# Fitting an antibody to the helical face of a bacterial toxin

How can an antibody cover greasy side chains while accommodating the charges around them? The target, a toxin from Verrucomicrobiota, posed this problem with a largely helical site mixing leucine, valine and tryptophan with acidic and basic residues. All structures and binding effects here were model predictions, and experiments might show otherwise.

Target: MARVVYSNAAKTDLVEIWDYISADSQRQADRLLEKFRAKLEHLAKWNTLGRPRPEFGKDCRSYPFGKYCFFFRPVDDGIEVIRVIHSARDLDQIDFPE

Starting antibody Fv: VH: QVQLVQSGAEVKKPGASVKVSCKASGYTSTYFLVNWVRQAPGQGLEWIGVILTVLDITWLDQKFKDRVTITVDKSTSTAYMELSSLRSEDTAVYYCARKGPTTYYLLYWGQGTLVTVSS VL: EIVLTQSPATLSLSPGERATLSCRASESLDDDGYTYLNWFQQKPGQPPKLLIHAASNLASGVPSRFSGSGSGTDFTLTISSLEPEDFAVYFCQQSKKLPYTFGGGTKVEIK

A model of the two together, with the target as the first chain:
């Protein structure tokens, strides 16, 4: 199975997304992140998908998913998820780790 | 009603490791977010980290990053926190805690596990 | 990381007196109509017990003599008339940003 790894920034993003949604419904938070996992696994298998975003780092790509956008880069056997960002946020104010 | 039951007190020497367990009982889903917190004697509360089981990811406070491992056994609904390279200042009561289903606060707490590190 | 500063460190009072405990955050704990500030009570040998969530909402089973107020960065826990069981340590805690953090605590002790 293709590998999905998370930067510390992406882990923070995901915990905060889960926390935010789980205040309304823990079941909805779990279901959303299950959908995230399924999509990220697909991107790990086909790690040339998404739009190139070199302005955010070497080999960085973006892929929209619902109200969110995944930022990732190819690695051996998969992807590294760099950030998971709500589509309403201003990307100029967001730090992308190397 | 959710209850969190932790493993018993431990006495360790400097340089050893300790693994504290936290078993959830009651109406527990297979996915949960478990927080770990510690309290040195006579001191305040210190948040250690959290595991998000739906993605199998762990977020640790930077001061613990190199020494703490948090894991979950989903089949037993048991979370584990392992602290390595123990020092005397790691002597503390270690708690697991969990949010309520629709809350932004730690509602359910384990009873605490005293870890004593002495020569 | 968000720093929570509690004052005073110790509050020496008699039963029946009013206790006022302060918590100040290094940045606002408000976001999208919710305030991410909680208050906990801790007695010796026990885990923390939730008293107040969202700055002002009493947790289930907490006596009405406890109240919380504040928003943004300044928060207050008030005990209107101290009972013998209220002599304990009180912590504020924020759950807005990782890492979650606690204040240093206020010990309410019998005078």
């Amino acid at each position: 199975m293709a590998r999905v790894v998370y930067s510390n920034a992406a882990k923070t993003d995901l915990v905060e997304i889960w926390d935010y949604i789980s205040a309304d419904s823990q079941r909805q938070a779990d279901r959303l992140l299950e959908k995230f996992r399924a999509k990220l696994e697909h991107l790990a298998k086909w790690n040339t998908l998404g739009r190139p975003r070199p302005e955010f780092g070497k080999d960085c790509r973006s892929y929209p998913f619902g109200k969110y956008c995944f930022f990732f880069r190819p690695v051996d056997d998969g992807i590294e998820v760099i950030r998971v960002i709500h589509s309403a946020r201003d990307l100029d104010q967001i730090d992308f780790p190397e | 009603q959710v209850q969190l039951v932790q493993s018993g007190a431990e006495v360790k020497k400097p340089g050893a490791s300790v693994k504290v367990s936290c078993k959830a009982s009651g109406y527990t889903s297979t996915y949960f977010l478990v927080n770990w917190v510690r309290q040195a004697p006579g001191q305040g509360l210190e948040w250690i980290g959290v595991i998000l089981t739906v993605l199998d990811i762990t977020w640790l406070d930077q001061k613990f990053k190199d020494r703490v491992t948090i894991t979950v056994d989903k089949s037993t609904s048991t979370a584990y926190m392992e602290l390595s390279s123990l020092r005397s200042e790691d002597t503390a009561v270690y708690y697991c805690a969990r949010k309520g289903p629709t809350t932004y606060y730690l509602l359910y707490w384990g009873q605490g596990t005293l870890v004593t590190v002495s020569s | 990381e968000i720093v929570l500063t509690q004052s005073p460190a110790t509050l020496s009072l008699s039963p029946g007196e009013r206790a006022t405990l302060s918590c100040r955050a290094s940045e606002s704990l408000d976001d999208d109509g919710y305030t991410y500030l909680n208050w906990f009570q801790q007695k010796p040998g026990q885990p923390p017990k939730l008293l107040i969530h969202a700055a002002s909402n009493l947790a289930s089973g907490v006596p009405s003599r406890f109240s919380g107020s504040g928003s943004g960065t300044d928060f207050t826990l008030t005990i209107s008339s101290l009972e013998p069981e209220d002599f304990a340590v009180y912590f504020c805690q924020q759950s807005k940003k990782l890492p979650y953090t606690f204040g240093g605590g206020t010990k309410v002790e019998i005078k």

Numbering ran sequentially along each chain. Each mutant was built on the running best, initially the starting antibody, and compared with it.

## The heavy CDR-H3 and CDR-H2 loops

Heavy Y104->R replaced a CDR-H3 tyrosine that lay against target Y20 and A23 and hydrogen-bonded to the Y20 backbone. Carrying it, the binder was predicted to attach more firmly, and it became the running best. Arginine kept only the A23 contact, so contacts did not explain the gain, though a positive charge may have suited this acidic surface.

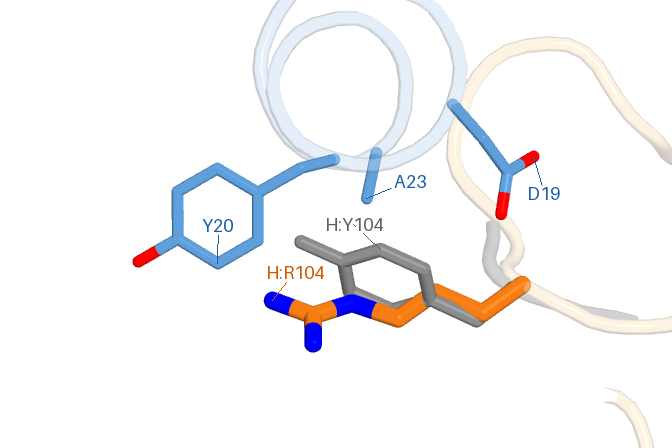
Heavy Y104->R near target D19, Y20 and A23, with the old side chain gray, the new one orange and target residues blue. These views use one predicted model apiece and draw its polar contacts as dashes; the text follows the consensus of the predictions, so the two can differ.

Heavy T58->Y changed a CDR-H2 residue whose backbone hydrogen-bonded to target K11. Once it was introduced, the modelled interaction persisted about unaltered, and T58 stayed. Tyrosine made the same bond, suggesting that the side chain mattered little.

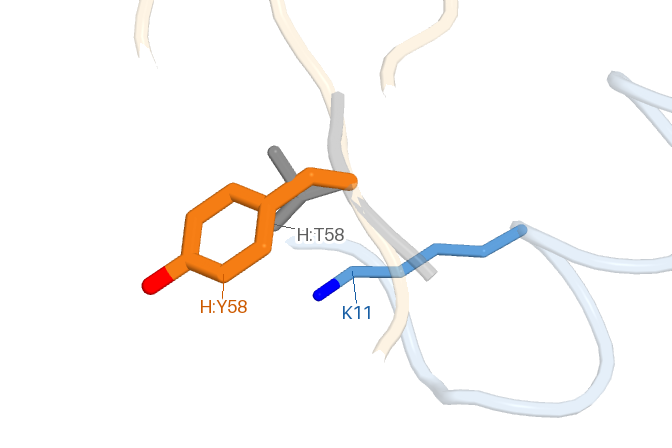
Heavy T58->Y beside target K11.

Heavy W59->Q, K99->S and R104->M came with light L98->Q. W59 had touched target K11 and bonded to T12, K99 had met W18 and S22, R104 had touched A23, and L98 had covered T12 and V15. Under these mutations, predicted affinity moved sharply downward. No reliable bound arrangement emerged, and no single mutation could be blamed.

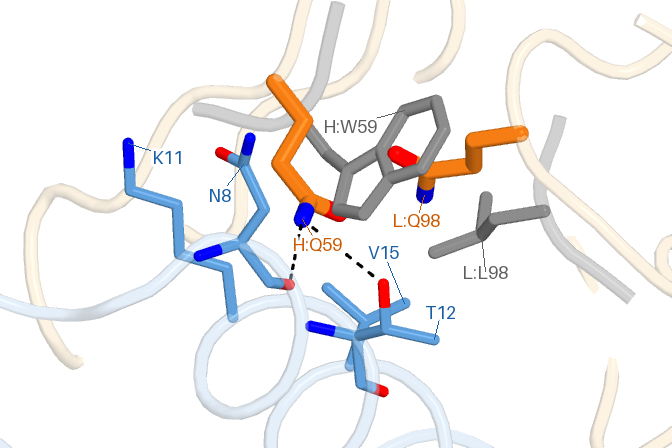
Heavy W59->Q and light L98->Q with target N8, K11, T12 and V15.

## The nonpolar patch around target W18

Heavy L52->Y enlarged a CDR-H2 leucine nestled against target V15, W18 and L33. It worsened predicted binding greatly. Tyrosine hydrogen-bonded to W18 and still met L33, but both it and light L98 lost V15. The ring was probably too bulky for the space.

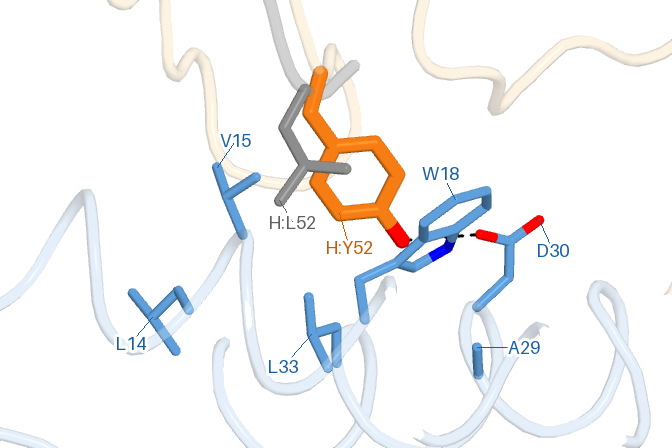
Heavy L52->Y among target L14, V15, W18, A29, D30 and L33.

Heavy L52->K put a charge in place of that same leucine. The modelled complex was far looser than with the running best, and its geometry was uncertain. Burying a charge among nonpolar groups was probably costly, and with the tyrosine result this suggested a need for a compact hydrophobe.

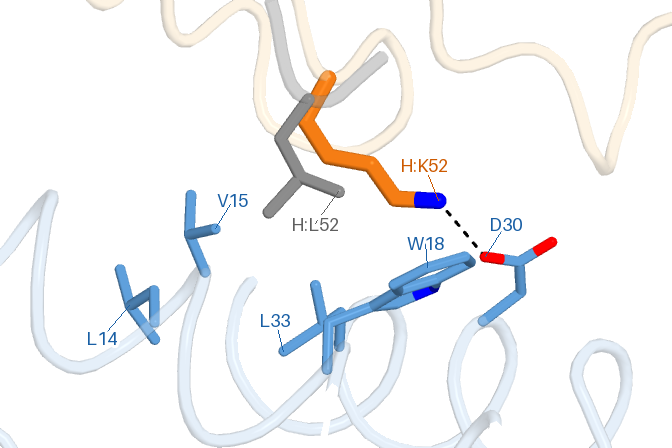
Heavy L52->K among target L14, V15, W18, D30 and L33.

Heavy F32->W enlarged a CDR-H1 ring that only grazed target W18 and Q26. The model estimated essentially no change in binding, and F32 stayed. Tryptophan remained just as peripheral, while heavy L33 gained target V15 and heavy Y31 lost its hydrogen bond to target E34, shifts that may have cancelled.

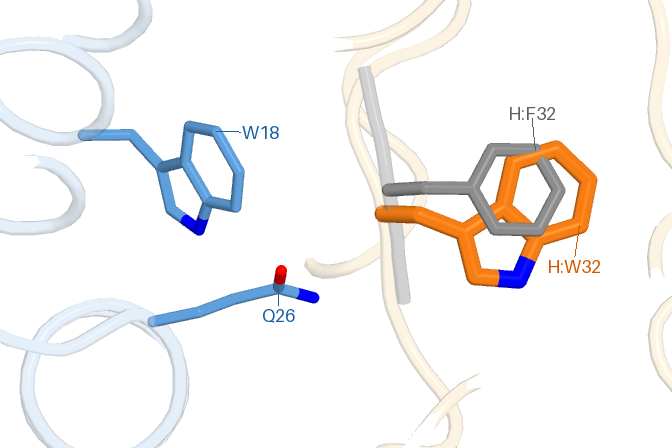
Heavy F32->W near target W18 and Q26.

## The rim of the site

Heavy S29->N, P101->V and R104->S came with light L98->F. S29 had skimmed target Q26, P101 had skimmed S22 and Q26, R104 had touched A23, and L98 had covered T12 and V15. Carrying these, the binder was predicted to attach much less firmly. N29 and S104 made no lasting contact, V101 stayed marginal, and F98 kept only V15. Any of these changes could have contributed.

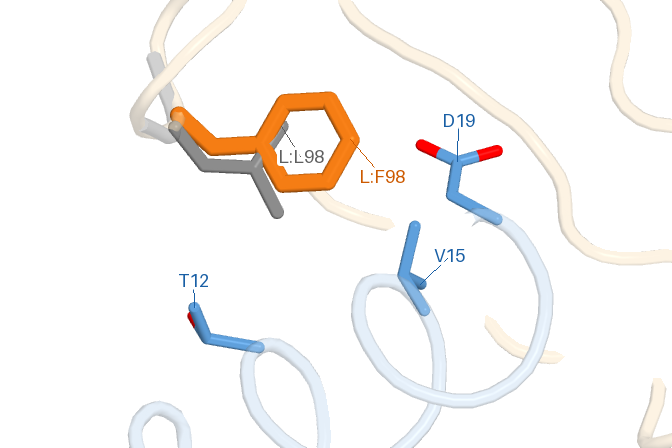
Light L98->F near target T12, V15 and D19.

Heavy Y31->R replaced a CDR-H1 tyrosine that rested on target D30 and E34, hydrogen-bonding to E34 and, through its backbone, to Q26. Once it was introduced, the computed interaction held about steady, so Y31 stayed. Arginine kept D30 and formed a salt bridge with E34, apparently just repaying the lost contacts.

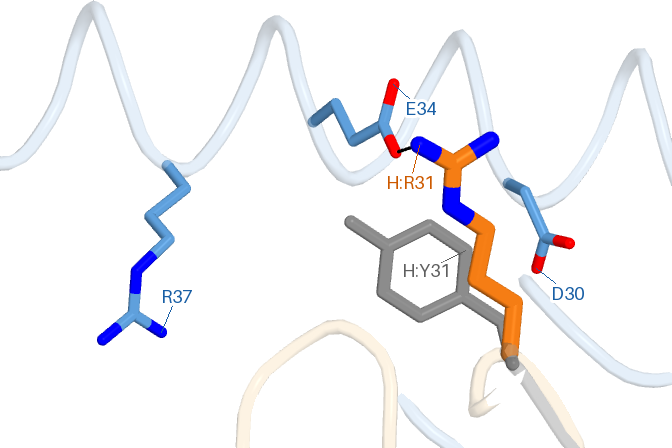
Heavy Y31->R with target D30, E34 and R37.

Heavy S29->H, F32->L and T103->Y came with light Y100->H. The old residues had only brushed the target: S29 at Q26, F32 at W18 and Q26, T103 at A23, and Y100 at V15 and D19. Under this set, predicted affinity moved downward. H29 bonded to target D30, L32 met W18, and Y103 spread over V15, E16 and D19. However, H100 lost touch, as did heavy I57 with target L14, and heavy W59 lost its bond to target T12. The new contacts may have come at the expense of established ones.

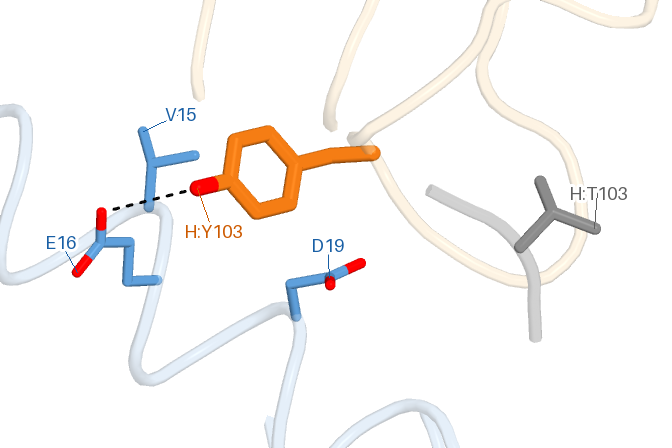
Heavy T103->Y with target V15, E16 and D19, the old binder laid onto the new pose.

Heavy T102->N changed a CDR-H3 threonine that lightly touched target S22 and A23. It improved predicted binding and joined the running best. Asparagine settled against target D24 and hydrogen-bonded to the Q26 backbone. Its amide probably reached a partner that the shorter threonine could not.

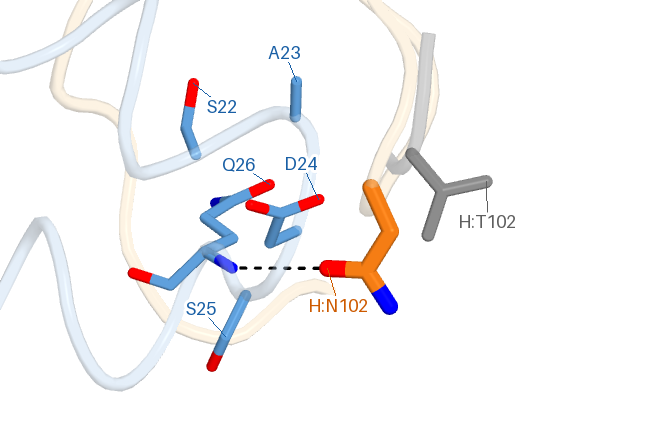
Heavy T102->N beside target S22 through Q26.

## The light CDR-L3 and heavy CDR-H1 loops

Light L98->E put an acid where leucine had covered target T12 and V15. The modelled complex was far looser than with the running best. Glutamate made no lasting contact, and heavy I57, W59 and K99 each lost an interaction. A carboxylate was probably a poor cover for valine, especially near target E16 and D19.

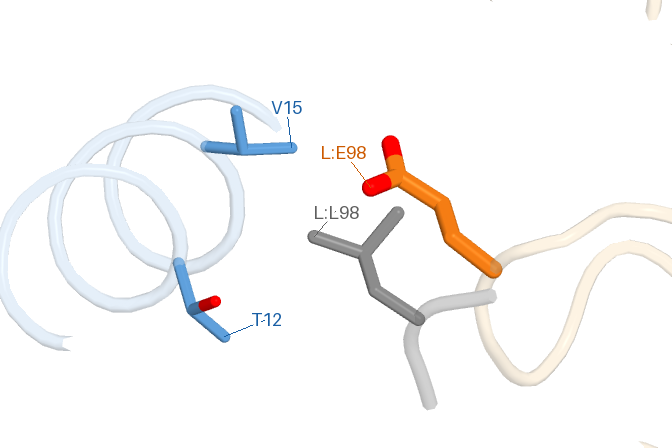
Light L98->E near target T12 and V15.

Heavy S29->E replaced a serine that by then hydrogen-bonded to target Q26. The model estimated that it boosted binding, and it was carried forward. Glutamate lay along Q26, and heavy Y31 gained a hydrogen bond to target R37. These gains may have outweighed its proximity to the like-charged target D30.

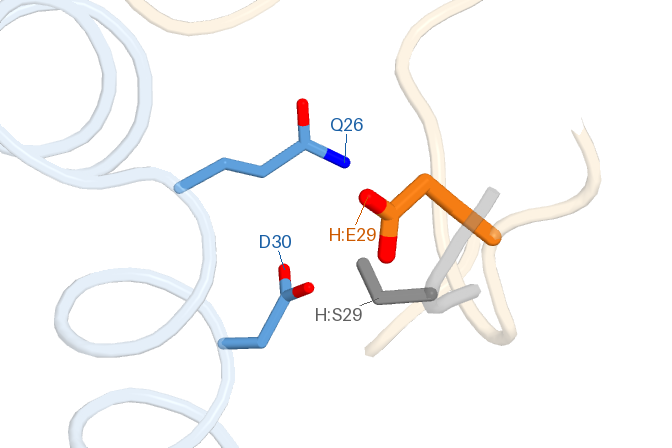
Heavy S29->E near target Q26 and D30.

Heavy F32->L removed a ring that was just grazing target Q26. Carrying it, the binder was predicted to attach less firmly. Leucine made no stable contact, heavy Y31 lost its bond to target R37, and heavy K99 lost its bond to the target D19 backbone. Since tryptophan had been tolerated, an aromatic ring here may have braced the neighbouring loops.

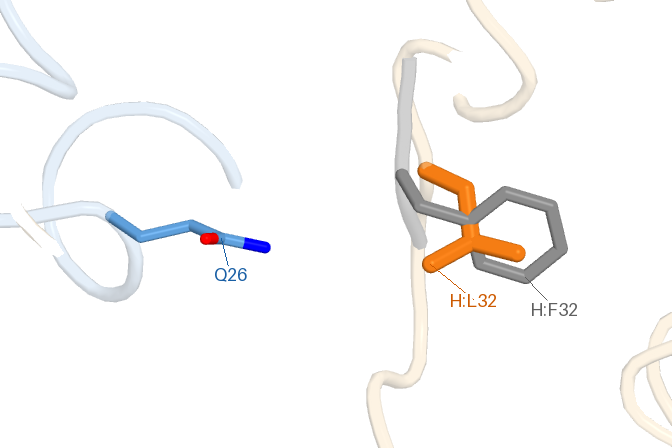
Heavy F32->L near target Q26.

## The charged flanks around target D19 and E34

Heavy Y31->N, L52->Y, K99->R and N102->V came together. Y31 had engaged target Q26, D30, E34 and R37, and L52 the nonpolar patch. K99 had bonded to D19 and S22, and N102 had met D24 and Q26. Once these were introduced, the predicted interaction weakened greatly, with no trustworthy placement of the antibody. L52->Y had been damaging alone and might have sufficed, leaving the others' effects unknown.

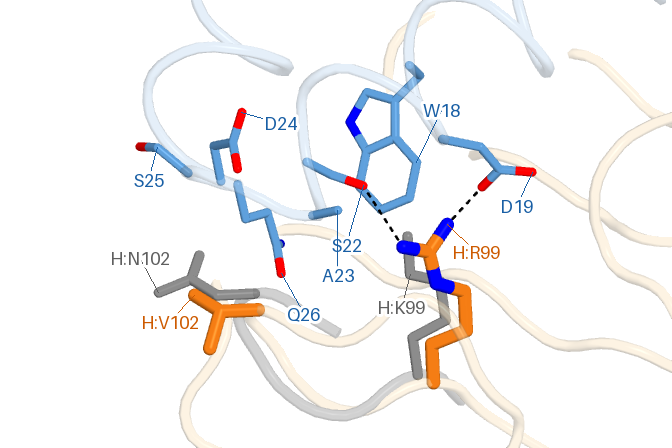
Heavy K99->R and N102->V near target W18, D19 and S22 through Q26.

Heavy V54->R replaced a CDR-H2 valine that touched target L33 and E34 and bonded through its backbone to R37. Under it, predicted affinity moved downward. Arginine formed salt bridges with target D30 and E34, but the R37 bond vanished and heavy E29 and Y31 lost Q26. The long side chain may have displaced CDR-H1.

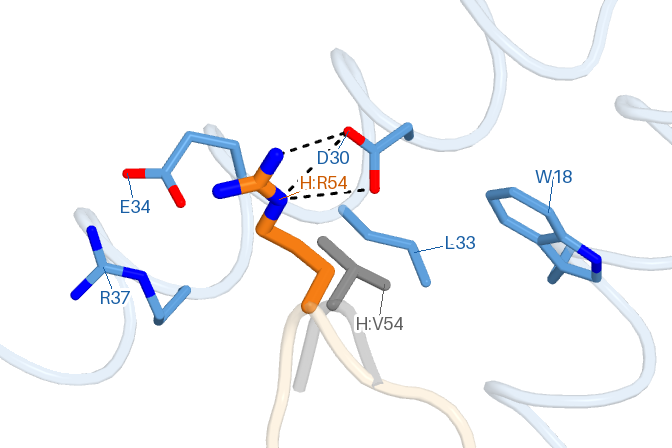
Heavy V54->R among target W18, D30, L33, E34 and R37.

Heavy W59->H, K99->V, N102->S and T103->I came together. W59 had held target K11 and T12, K99 had bonded to D19 and S22, N102 had met D24 and Q26, and T103 had skimmed S22 and A23. The set worsened predicted binding greatly. H59 lost T12 and V99 disengaged, while S102, I103 and heavy R104 converged on target D19. CDR-H3 seemed to have rearranged, though no one mutation could be singled out.

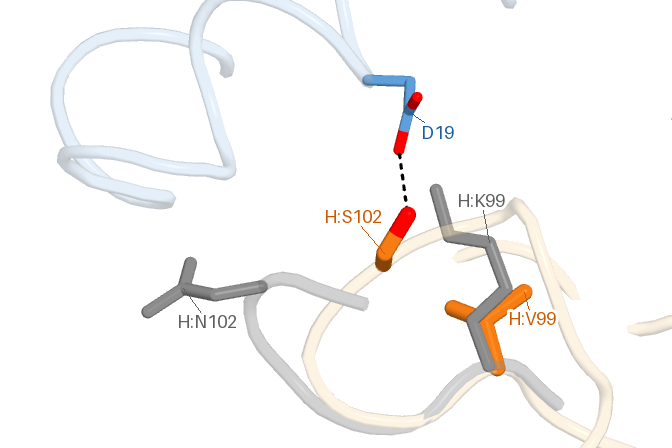
Heavy N102->S and K99->V near target D19, the old binder laid onto the new pose.

Heavy L33->T, V34->S and V54->I came with light Y100->R. Heavy L33 had touched target V15 and W18, V34 had no regular partner, V54 had met target L33, E34 and R37, and Y100 had hydrogen-bonded to D19. The modelled complex was tighter than with the running best, and all four were kept. T33 retained W18, S34 stayed out of contact, and I54 added D30. R100 formed salt bridges with target E16 and D19, while heavy K99 gave up D19 and met W18. Better packing and charge pairing were both plausible causes, but neither was isolated.

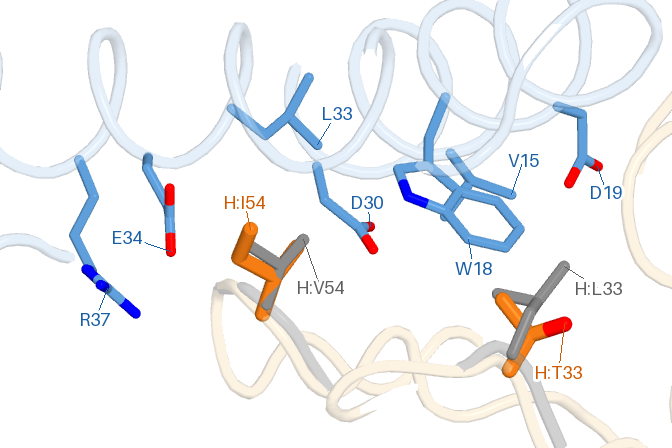
Heavy V54->I and L33->T with target V15, W18, D19, D30, L33, E34 and R37.

## What this target wanted

That mutant was the overall best, with a confidently modelled interface and predicted binding far better than at the start. It carried heavy S29->E, L33->T, V34->S, V54->I, T102->N and Y104->R, plus light Y100->R.

Final design: VH: QVQLVQSGAEVKKPGASVKVSCKASGYTETYFTSNWVRQAPGQGLEWIGVILTILDITWLDQKFKDRVTITVDKSTSTAYMELSSLRSEDTAVYYCARKGPNTRYLLYWGQGTLVTVSS VL: EIVLTQSPATLSLSPGERATLSCRASESLDDDGYTYLNWFQQKPGQPPKLLIHAASNLASGVPSRFSGSGSGTDFTLTISSLEPEDFAVYFCQQSKKLPRTFGGGTKVEIK

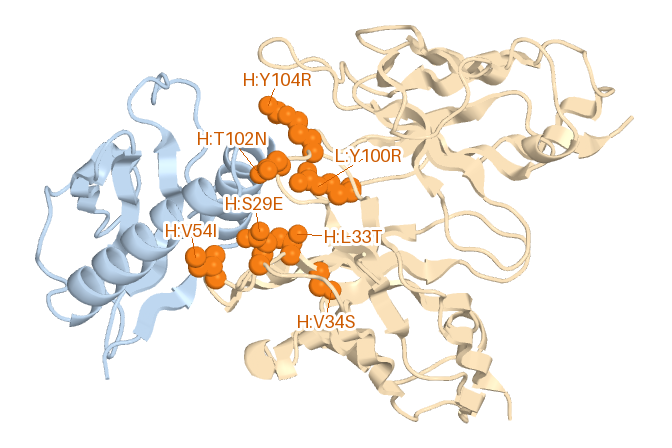
The final complex, with the target pale blue, the binder pale orange and side chains that differ from the start as orange spheres.

The predictions favored a nonpolar centre, with leucine at heavy 52 against target V15 and W18, leucine at light 98 over T12 and V15, and valine or isoleucine at heavy 54. Heavy L55, I57 and W59 extended this surface, though none was tested alone.

At the edges, they favored glutamate at heavy 29, asparagine at heavy 102, arginine at heavy 104 and an aromatic ring at heavy 32. Heavy 31 accepted tyrosine or arginine. Light R100 paired with the target's acids and heavy K99 bonded to target S22, but the evidence for both came only from combinations.

They disfavored lysine or tyrosine at heavy 52, glutamate at light 98, arginine at heavy 54 and leucine at heavy 32. A new salt bridge or hydrogen bond seemed to be worth little when it disturbed the existing fit.